The target is the N-terminal domain-containing protein of the electron transfer flavoprotein alpha/beta-subunit family from Actinomycetota, and the sequence used here may be just one domain of it. The binder is a nanobody (VHH).

Target sequence: MKTCYVLAITSSSAFLEIETVSNVARTLKILHDIAGGQEFIVAVAPANEPQLRQTLASSTAQITIIGVDPTNASALHLALKSHFNGADAVLIVDASYGLVSKEQILRTLDSLSANIDAVRPVLPFTETLKIIEKDSVVKATLDRTTVKRVSTPELIRVSAIADSKSDQGWFLPLKSAARTLQIESDSKITRINSDRDIALSALLLQ

Starting nanobody: QVQLVESGGGLVQPGRSLRLSCAASGYTGSFYYMAWYRQAPGKQRELVASIFRNGNTNYADSVKGRFTISRDNGKNTVYLQMNSLKPEDTAVYYCNVNADDYWGQGTQVTVSS

Backbone model:
Amino acid sequence: MKTCYVLAITSSSAFLEIETVSNVARTLKILHDIAGGQEFIVAVAPANEPQLRQTLASSTAQITIIGVDPTNASALHLALKSHFNGADAVLIVDASYGLVSKEQILRTLDSLSANIDAVRPVLPFTETLKIIEKDSVVKATLDRTTVKRVSTPELIRVSAIADSKSDQGWFLPLKSAARTLQIESDSKITRINSDRDIALSALLLQ
Amino acid sequence: QVQLVESGGGLVQPGRSLRLSCAASGYTGSFYYMAWYRQAPGKQRELVASIFRNGNTNYADSVKGRFTISRDNGKNTVYLQMNSLKPEDTAVYYCNVNADDYWGQGTQVTVSS
């Protein structure tokens, strides 16, 4: 099964460093270890492309940078189409998840079977969640069994990518008939949104 | 600690076949991914073939159609059937589990006329 590997730069936190290694560089090394000398696609909004090029200047990985906001699913799909090169599936890693692991990427890849079109690591919420209306009025307690934290990566069969906008997509628009599998994410693999998240991530690496 | 024991290497003439095997033990998790790498003198280690537990395979372009990777999930063993061997296939062959950075001794394959 041929897989197209995509590293998505979804925010400037991808350039932050945990123990002197940027999140994008750490993630790229993991992909290189799994896929060998394969070319990787890096999707980055044009405004952030210069910083990406500086961050990866010393990388030996073979990469192609595409100037697209990876949080826009339809734009990302349009930009990626010519780069699939006959791939059966697309694996998309959000570089803001600085502690993403080989084990989680491999487990995600291993979970794509003939009857599954997309694989998505998730975490449950363990906290009580309240639905809040305007002016801070509590409306209800949300049933946390009906919601999940998004993790990374997302693995999608190319044949399951929708040609148009889709409510079911994470990174790429997904056909409504697509069969999805959620797998349990490692609880350490959370999105880095702040300097505090960097400090916590450094402790979790130990 | 993961232990990897590669076997089946040897000296063969061009056009002949070899079958490599690797038994993996001491791993406390699942063997999602098993692979063969090779390293020729003065060159970097390169991926030759990989196989997932679900049976999905990948091959380096230089070995496609000549080499076949397989695994026995019940024995945690990975195999590499190498047909139509060429002198440029001469290397030490290493198996790998889960793309981990642990490496055994490897097994030497020498293809010489």
């Amino acid at each position: 099964m041929k897989t197209c590997y995509v590293l998505a730069i979804t925010s400037s936190s991808a350039f932050l460093e945990i123990e002197t290694v940027s999140n994008v560089a750490r993630t790229l090394k993991i992909l290189h270890d799994i896929a060998g000398g394969q070319e990787f696609i890096v999707a980055v909004a044009p405004a952030n492309e210069p910083q990406l090029r500086q961050t990866l200047a010393s990388s030996t990985a073979q990469i192609t940078i595409i100037g697209v906001d990876p949080t826009n699913a339809s734009a990302l799909h349009l930009a990626l189409k010519s780069h699939f090169n006959g791939a059966d599936a697309v694996l998309i890693v959000d570089a803001s998840y600085g502690l993403v692991s080989k084990e989680q990427i491999l487990r995600t890849l291993d979970s794509l079977s003939a009857n599954i079109d997309a694989v998505r690591p998730v975490l449950p919420f363990t906290e009580t969640l309240k639905i809040i209306e305007k002016d801070s009025v509590v409306k209800a307690t949300l049933d946390r069994t009906t919601v999940k934290r998004v993790s990374t990566p997302e693995l999608i069969r190319v044949s399951a990518i929708a040609d148009s906008k889709s409510d079911q997509g994470w990174f790429l628009p997904l056909k409504s008939a697509a069969r999805t599998l959620q797998i349990e994410s490692d609880s350490k693999i959370t999105r880095i949104n702040s300097d505090r998240d960097i400090a916590l991530s450094a402790l979790l690496l130990q | 600690q993961v232990q990897l024991v590669e076997s089946g290497g040897g000296l063969v003439q061009p056009g002949r076949s070899l079958r490599l095997s690797c038994a993996a033990s001491g791993y406390t998790g699942s063997f999602y991914y098993m692979a063969w790498y090779r390293q020729a003198p003065g060159k970097q280690r390169e991926l030759v073939a990989s196989i997932f537990r679900n049976g999905n395979t990948n091959y380096a372009d230089s070995v496609k159609g000549r080499f076949t990777i397989s695994r026995d999930n019940g024995k945690n063993t990975v195999y590499l059937q190498m047909n139509s061997l060429k002198p440029e296939d001469t290397a030490v062959y290493y198996c790998n589990v889960n793309a981990d950075d642990y490496w055994g001794q490897g097994t030497q394959v020498t293809v010489s006329s």

Residues are numbered sequentially along each chain, without an antibody numbering scheme. The site on the target spans two helical stretches, D33 to A35 and K102 to S111, the loop residues that follow them, and M1 and K2 at the start of the chain. It mixes hydrophobic side chains such as I34, L106 and L109 with charged ones such as K102, R107 and D110.

Nothing here was measured: the structures were computed, and each gain or loss in binding is a prediction of how well the two proteins fit together. Every variant was made from the working design, the best up to that point, and compared with it.

## Variant 1: Y32E

The swap Y32E, in CDR1, ranked lower than the starting design. The tyrosine had rested against target R107 and D110, whereas the glutamate touched only R107. Nearby, binder Y33 and Y37 lost hydrogen bonds to the backbone of target I34 and D33, while Y37 gained contact with G36 and binder N56 bonded to the L112 backbone. An acid might seem a good partner for R107, but it probably could not replace a broad ring, and it brought negative charge close to D110. The swap was dropped.

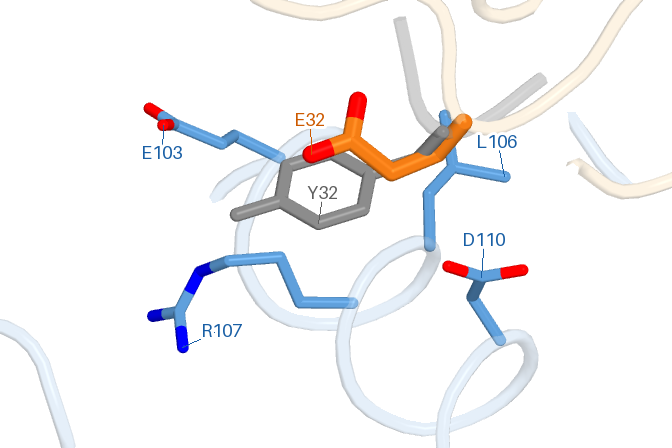
Y32E beside target E103, L106, R107 and D110, with the old side chain in gray, the new one in orange and target residues in blue. Dashes in these pictures mark polar contacts in a single prediction; the text counts only contacts that most of the models share.

## Variant 2: T57A

T57A, in CDR2, gave a better predicted binder. Position 57 bonded to target M1 backbone to backbone, which needs no particular side chain, and alanine kept that hydrogen bond. Binder N56 gained a bond to the L112 backbone, while Y33 and Y37 lost theirs. Those same shifts had accompanied Y32E, so the contacts do not explain the gain. T57A entered the working design.

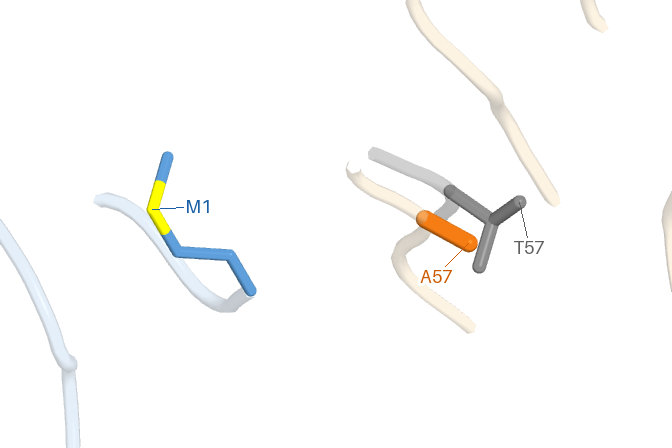
T57A next to target M1.

## Variant 3: A99G

With A99G, in CDR3, the design ranked far lower. The alanine had sat against target D33 and I34 and bonded to K102 through its backbone. Glycine only grazed K102 and L106, and the whole nanobody shifted, costing binder R53 and N54 their backbone hydrogen bonds to D110 and Y32 its contact with E103. Removing one methyl group probably both left a gap and loosened the loop. A99 stayed.

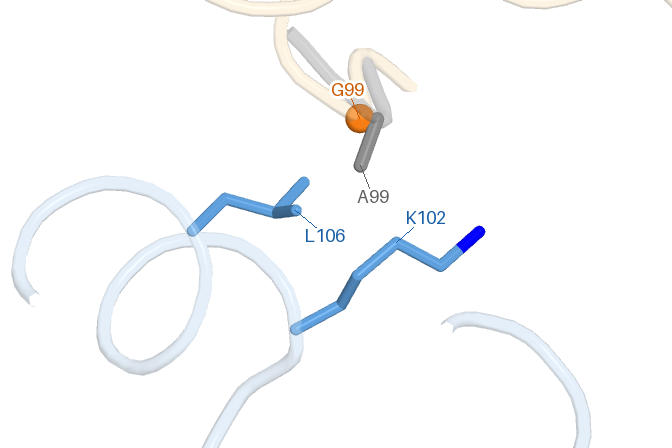
A99G near target K102 and L106, with the old binder laid onto the new pose.

## Variant 4: Y33W/F52G

The pair Y33W/F52G made a much poorer predicted binder. In the working design, Y33 in CDR1 lay against target L106, and F52 in CDR2 covered L106, L109 and D110. After the swaps, the nanobody could not be placed reliably on the target. Stripping the ring from two leucines is a plausible cause, but the bulkier tryptophan may also have fitted badly, and this variant could not separate the two. Neither was kept.

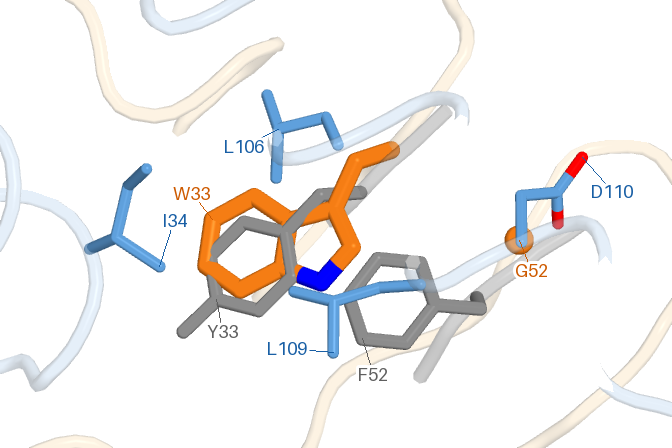
Y33W/F52G with target I34, L106, L109 and D110.

## Variant 5: N98D/A99G

N98D/A99G, two neighboring swaps in CDR3, ranked far below the working design. Aspartate at 98 still touched target L106, as the asparagine had. Glycine at 99 kept the backbone bond to K102 but lost the alanine's contacts with D33 and I34. Since A99G alone had already caused a large drop, the result said little about N98D. Both were set aside.

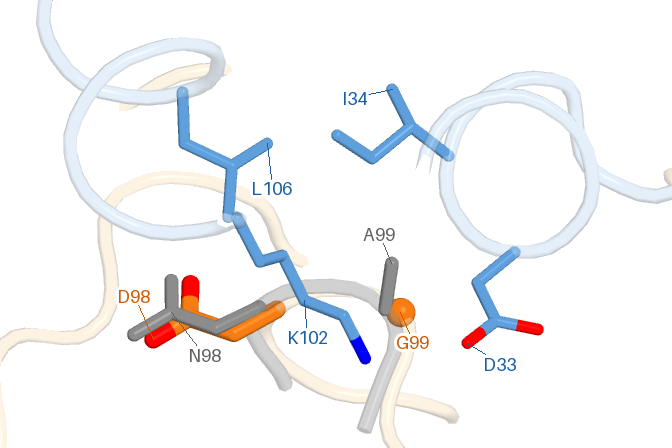
N98D/A99G with target D33, I34, K102 and L106.

## Variant 6: N58Y

N58Y, in CDR2, ranked higher. The asparagine had touched target M1, while the longer tyrosine lay against K2 and Q38. Lysine and glutamine have polar tips, but their carbon stems offer surface for an aromatic ring, which may account for the gain. Binder A99 lost its contact with D33 along the way. The working design now carried T57A/N58Y.

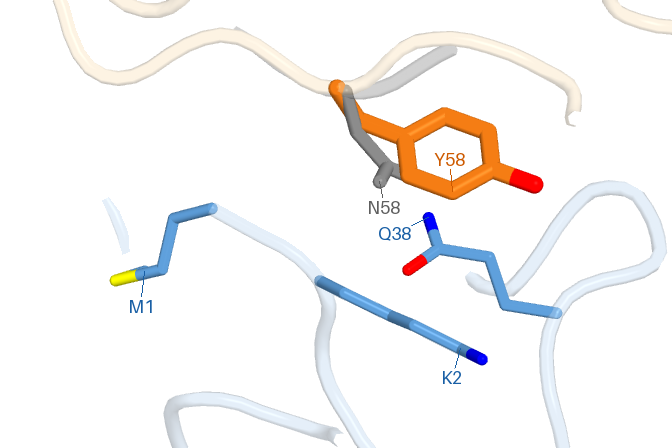
N58Y among target M1, K2 and Q38.

## Variant 7: A99N

A99N left the ranking about level. Asparagine preserved the alanine's contact with target I34 and its backbone bond to K102, and added hydrogen bonds to K102 and the D33 backbone. However, the neighboring binder residue D100 lost its salt bridge to K102. The gains and the loss may have cancelled, a reminder that extra hydrogen bonds need not improve a design. The working design kept its alanine.

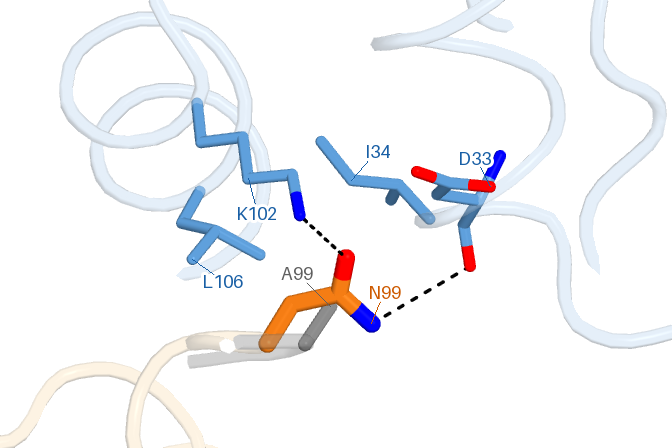
A99N with target D33, I34, K102 and L106.

## Variant 8: Y32G

Y32G produced a far poorer predicted binder. By this stage the tyrosine was hydrogen bonded to target E103 and spread across E103, L106, R107 and D110. With glycine in its place, no dependable binding position emerged. Together with Y32E, this suggested that the ring's broad coverage of the helix helped to seat the nanobody. Y32 was retained.

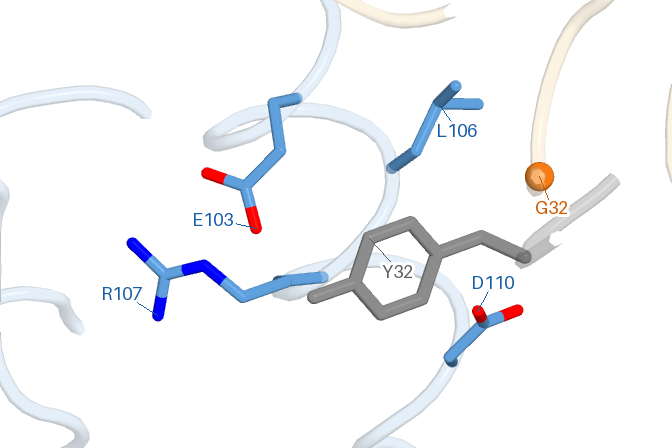
Y32G facing target E103, L106, R107 and D110.

## Variant 9: N56Q

Lengthening a CDR2 side chain by one carbon with N56Q lowered the ranking. Glutamine touched target M1 and bonded to the L112 backbone just as asparagine had, and it added a bond to the L109 backbone. The contacts therefore do not account for the drop, though a more flexible side chain can cost more to hold in place. N56 remained.

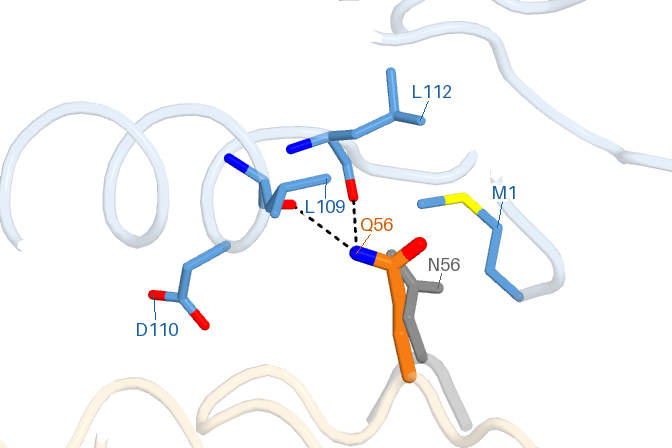
N56Q near target M1, L109, D110 and L112.

## Variant 10: F52V

F52V ranked much lower. The phenylalanine had spanned target L106, L109 and D110, and the valine variant had no convincing placement. Valine is hydrophobic too, but it is short and branches close to the backbone, so it probably could not reach across the leucines. This single swap showed that losing the ring was enough for a large predicted loss, and F52 stayed.

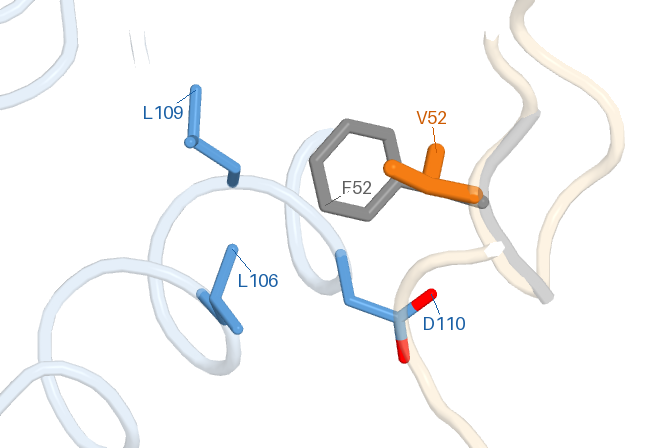
F52V with target L106, L109 and D110, the variant laid onto the earlier design's pose.

## Variant 11: N54Y

The CDR2 swap N54Y was a much poorer predicted binder. The asparagine had bonded to the backbone of target D110 and L112, where the helix gives way to a loop, and its own backbone had also bonded to D110. Tyrosine still touched D110 but made none of these bonds. A small amide is well suited to the exposed backbone groups at a helix end, and a large ring probably could not take up that geometry. The swap was discarded.

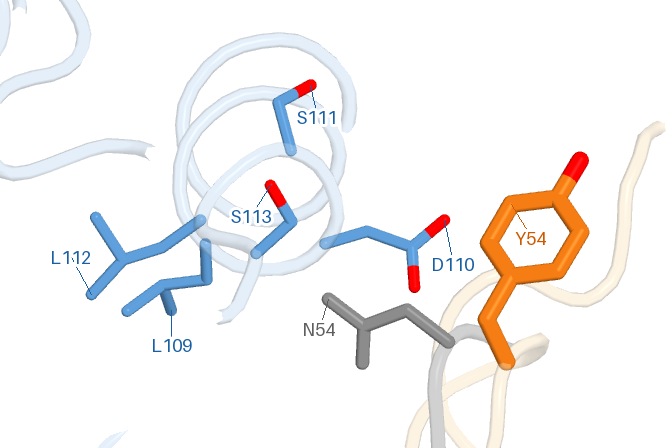
N54Y beside the target stretch from L109 to S113.

## Variant 12: Y58E

Y58E sent the design far down the ranking. The tyrosine had lain against target K2 and Q38, while the glutamate touched M1 and K2 and formed no salt bridge with the lysine. Binder D100 also lost its salt bridge to K102, though Y37 gained contact with G36. As at position 32, an acid near a positive residue appeared to be a poor substitute for a ring. Y58 was kept.

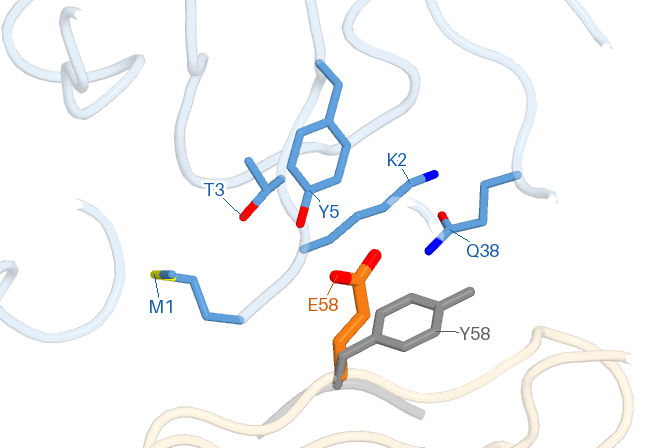
Y58E with target residues including M1, K2 and Q38.

## Variant 13: Y33R/R53K

Y33R/R53K was a better predicted binder. Arginine at 33 maintained the contact with target L106 and restored a hydrogen bond to the I34 backbone that had been lost earlier. Its long stem can lie along a leucine while its tip donates hydrogen bonds. Lysine at 53, in CDR2, kept the contact and backbone bond with D110 but gave up the arginine's salt bridge. The new bond may have outweighed that loss, but neither swap was tested alone, so the credit belonged to the pair. Both joined the working design.

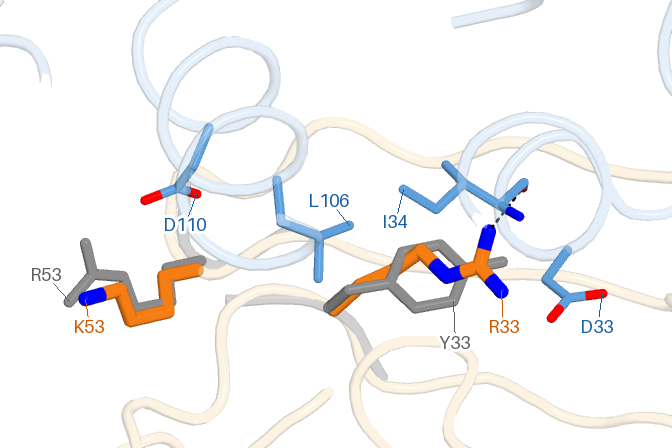
Y33R/R53K with target D33, I34, L106 and D110.

## Variant 14: A99E

A99E ranked far lower. Alanine had touched target I34 and bonded to K102 through its backbone, but with glutamate the complex could not be modelled with confidence. Although K102 offered an opposite charge, a longer, acidic side chain may have been hard to fit near I34 and the acidic D33. Alanine and the neutral asparagine had both suited this spot, and alanine stayed.

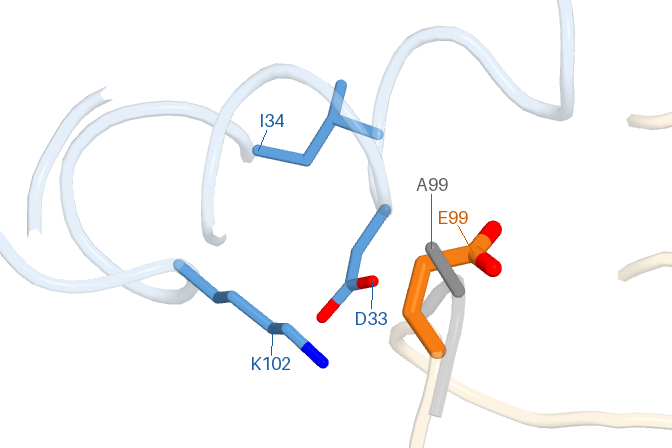
A99E near target D33, I34 and K102.

## Variant 15: Y58F

Y58F ranked about the same as the working design. Phenylalanine rested on target K2 and Q38 as tyrosine had. Since the two differ only by a hydroxyl group, the ring seemed to be the useful part, consistent with the poorer showing of asparagine and glutamate here. With nothing gained, the tyrosine remained.

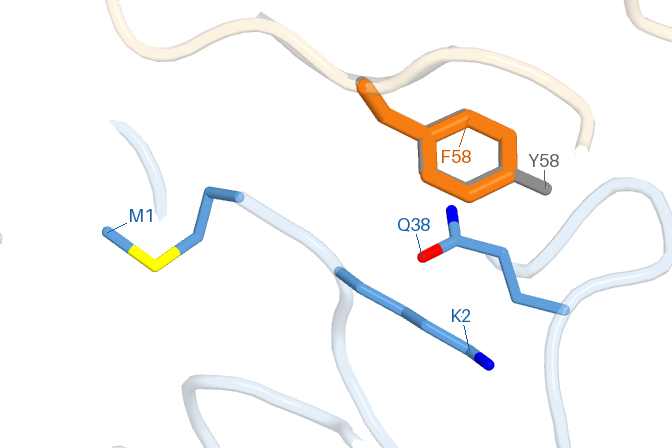
Y58F with target M1, K2 and Q38.

## Variant 16: N54D/D100F

Combining N54D in CDR2 with D100F in CDR3 gave a far poorer predicted binder. N54 had bonded to target D110 and L112, and D100 had formed the salt bridge with K102; the variant had no trustworthy placement. Aspartate lacks the amide's hydrogen bond donor and would put negative charge beside D110, while phenylalanine cannot form a salt bridge. Either swap or both could have been responsible, and neither was carried forward.

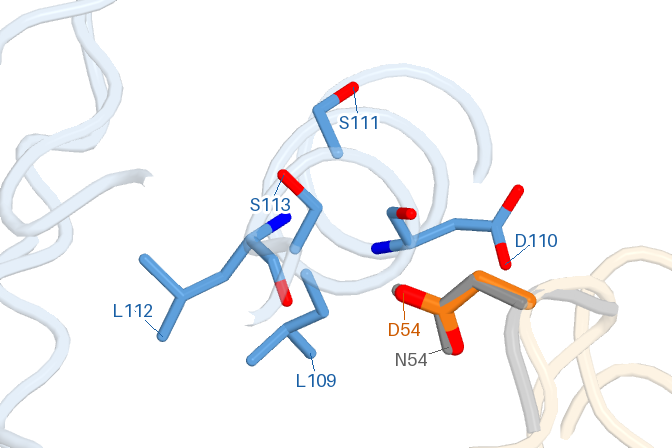
N54D beside target L109 to S113, the variant laid onto the earlier design's pose.

## Variant 17: R33Y/F52Y

R33Y/F52Y ranked much lower. R33 had bonded to the target's I34 backbone and touched L106, and F52 had covered L106, L109 and D110. After the swaps, the nanobody's position was too uncertain to assign contacts. Tyrosine at 33 had been tolerated in earlier designs, so suspicion fell on the new hydroxyl at 52, which may have crowded a hydrophobic patch. That swap was not isolated, however, and both were dropped.

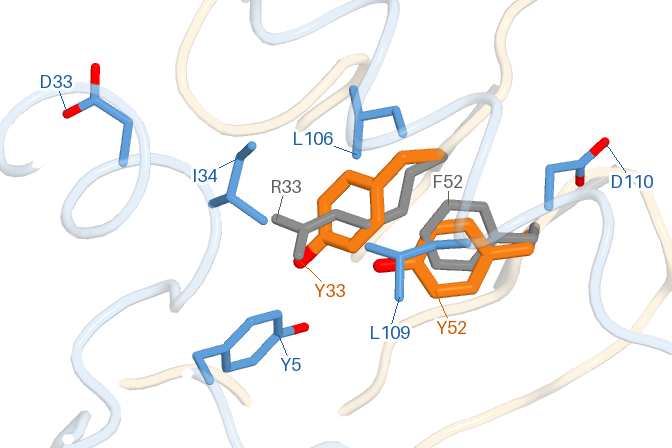
R33Y/F52Y with target residues including I34, L106, L109 and D110.

## What the predictions favor

The best design overall was variant 13, carrying Y33R/R53K/T57A/N58Y. It ranked far higher than the starting nanobody, and its interface was predicted with confidence.

Final nanobody: QVQLVESGGGLVQPGRSLRLSCAASGYTGSFYRMAWYRQAPGKQRELVASIFKNGNAYYADSVKGRFTISRDNGKNTVYLQMNSLKPEDTAVYYCNVNADDYWGQGTQVTVSS

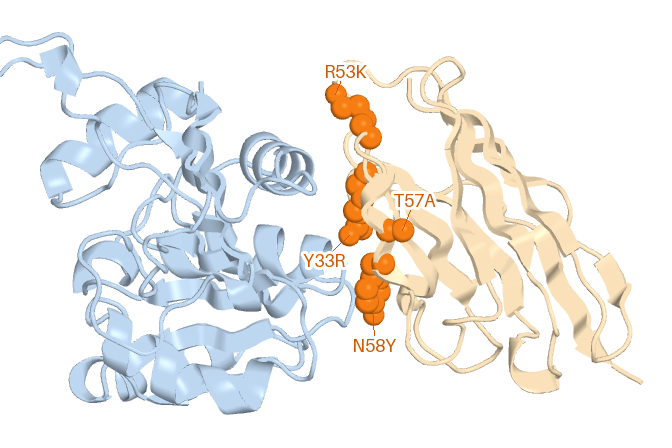
The whole final complex, with the target in pale blue, the binder in pale orange and the side chains that differ from the start as orange spheres.

The predictions favor aromatic rings at three binder positions: tyrosine at 32 across the target helix from E103 to D110, phenylalanine at 52 over L106 and L109, and tyrosine or phenylalanine at 58 against K2 and Q38. At the end of that helix they favor asparagine at 54 and 56, bonding to the target backbone, while alanine at 57 is enough for the backbone bond to M1. Arginine at 33 and lysine at 53 are favored as a pair. In CDR3, position 99 suits alanine or asparagine against I34 and K102, flanked in the best design by N98 on L106 and by D100 in a salt bridge with K102, though neither flanking residue was changed alone.

The predictions argue against shrinking the rings at 32 and 52, enlarging the asparagines at 54 and 56, or placing glycine at 99. They also disfavor glutamate at 32, 58 and 99, even though each lies near a positive target residue. On this surface, a matching shape and well-placed bonds to the backbone appear to count for more than an opposite charge alone.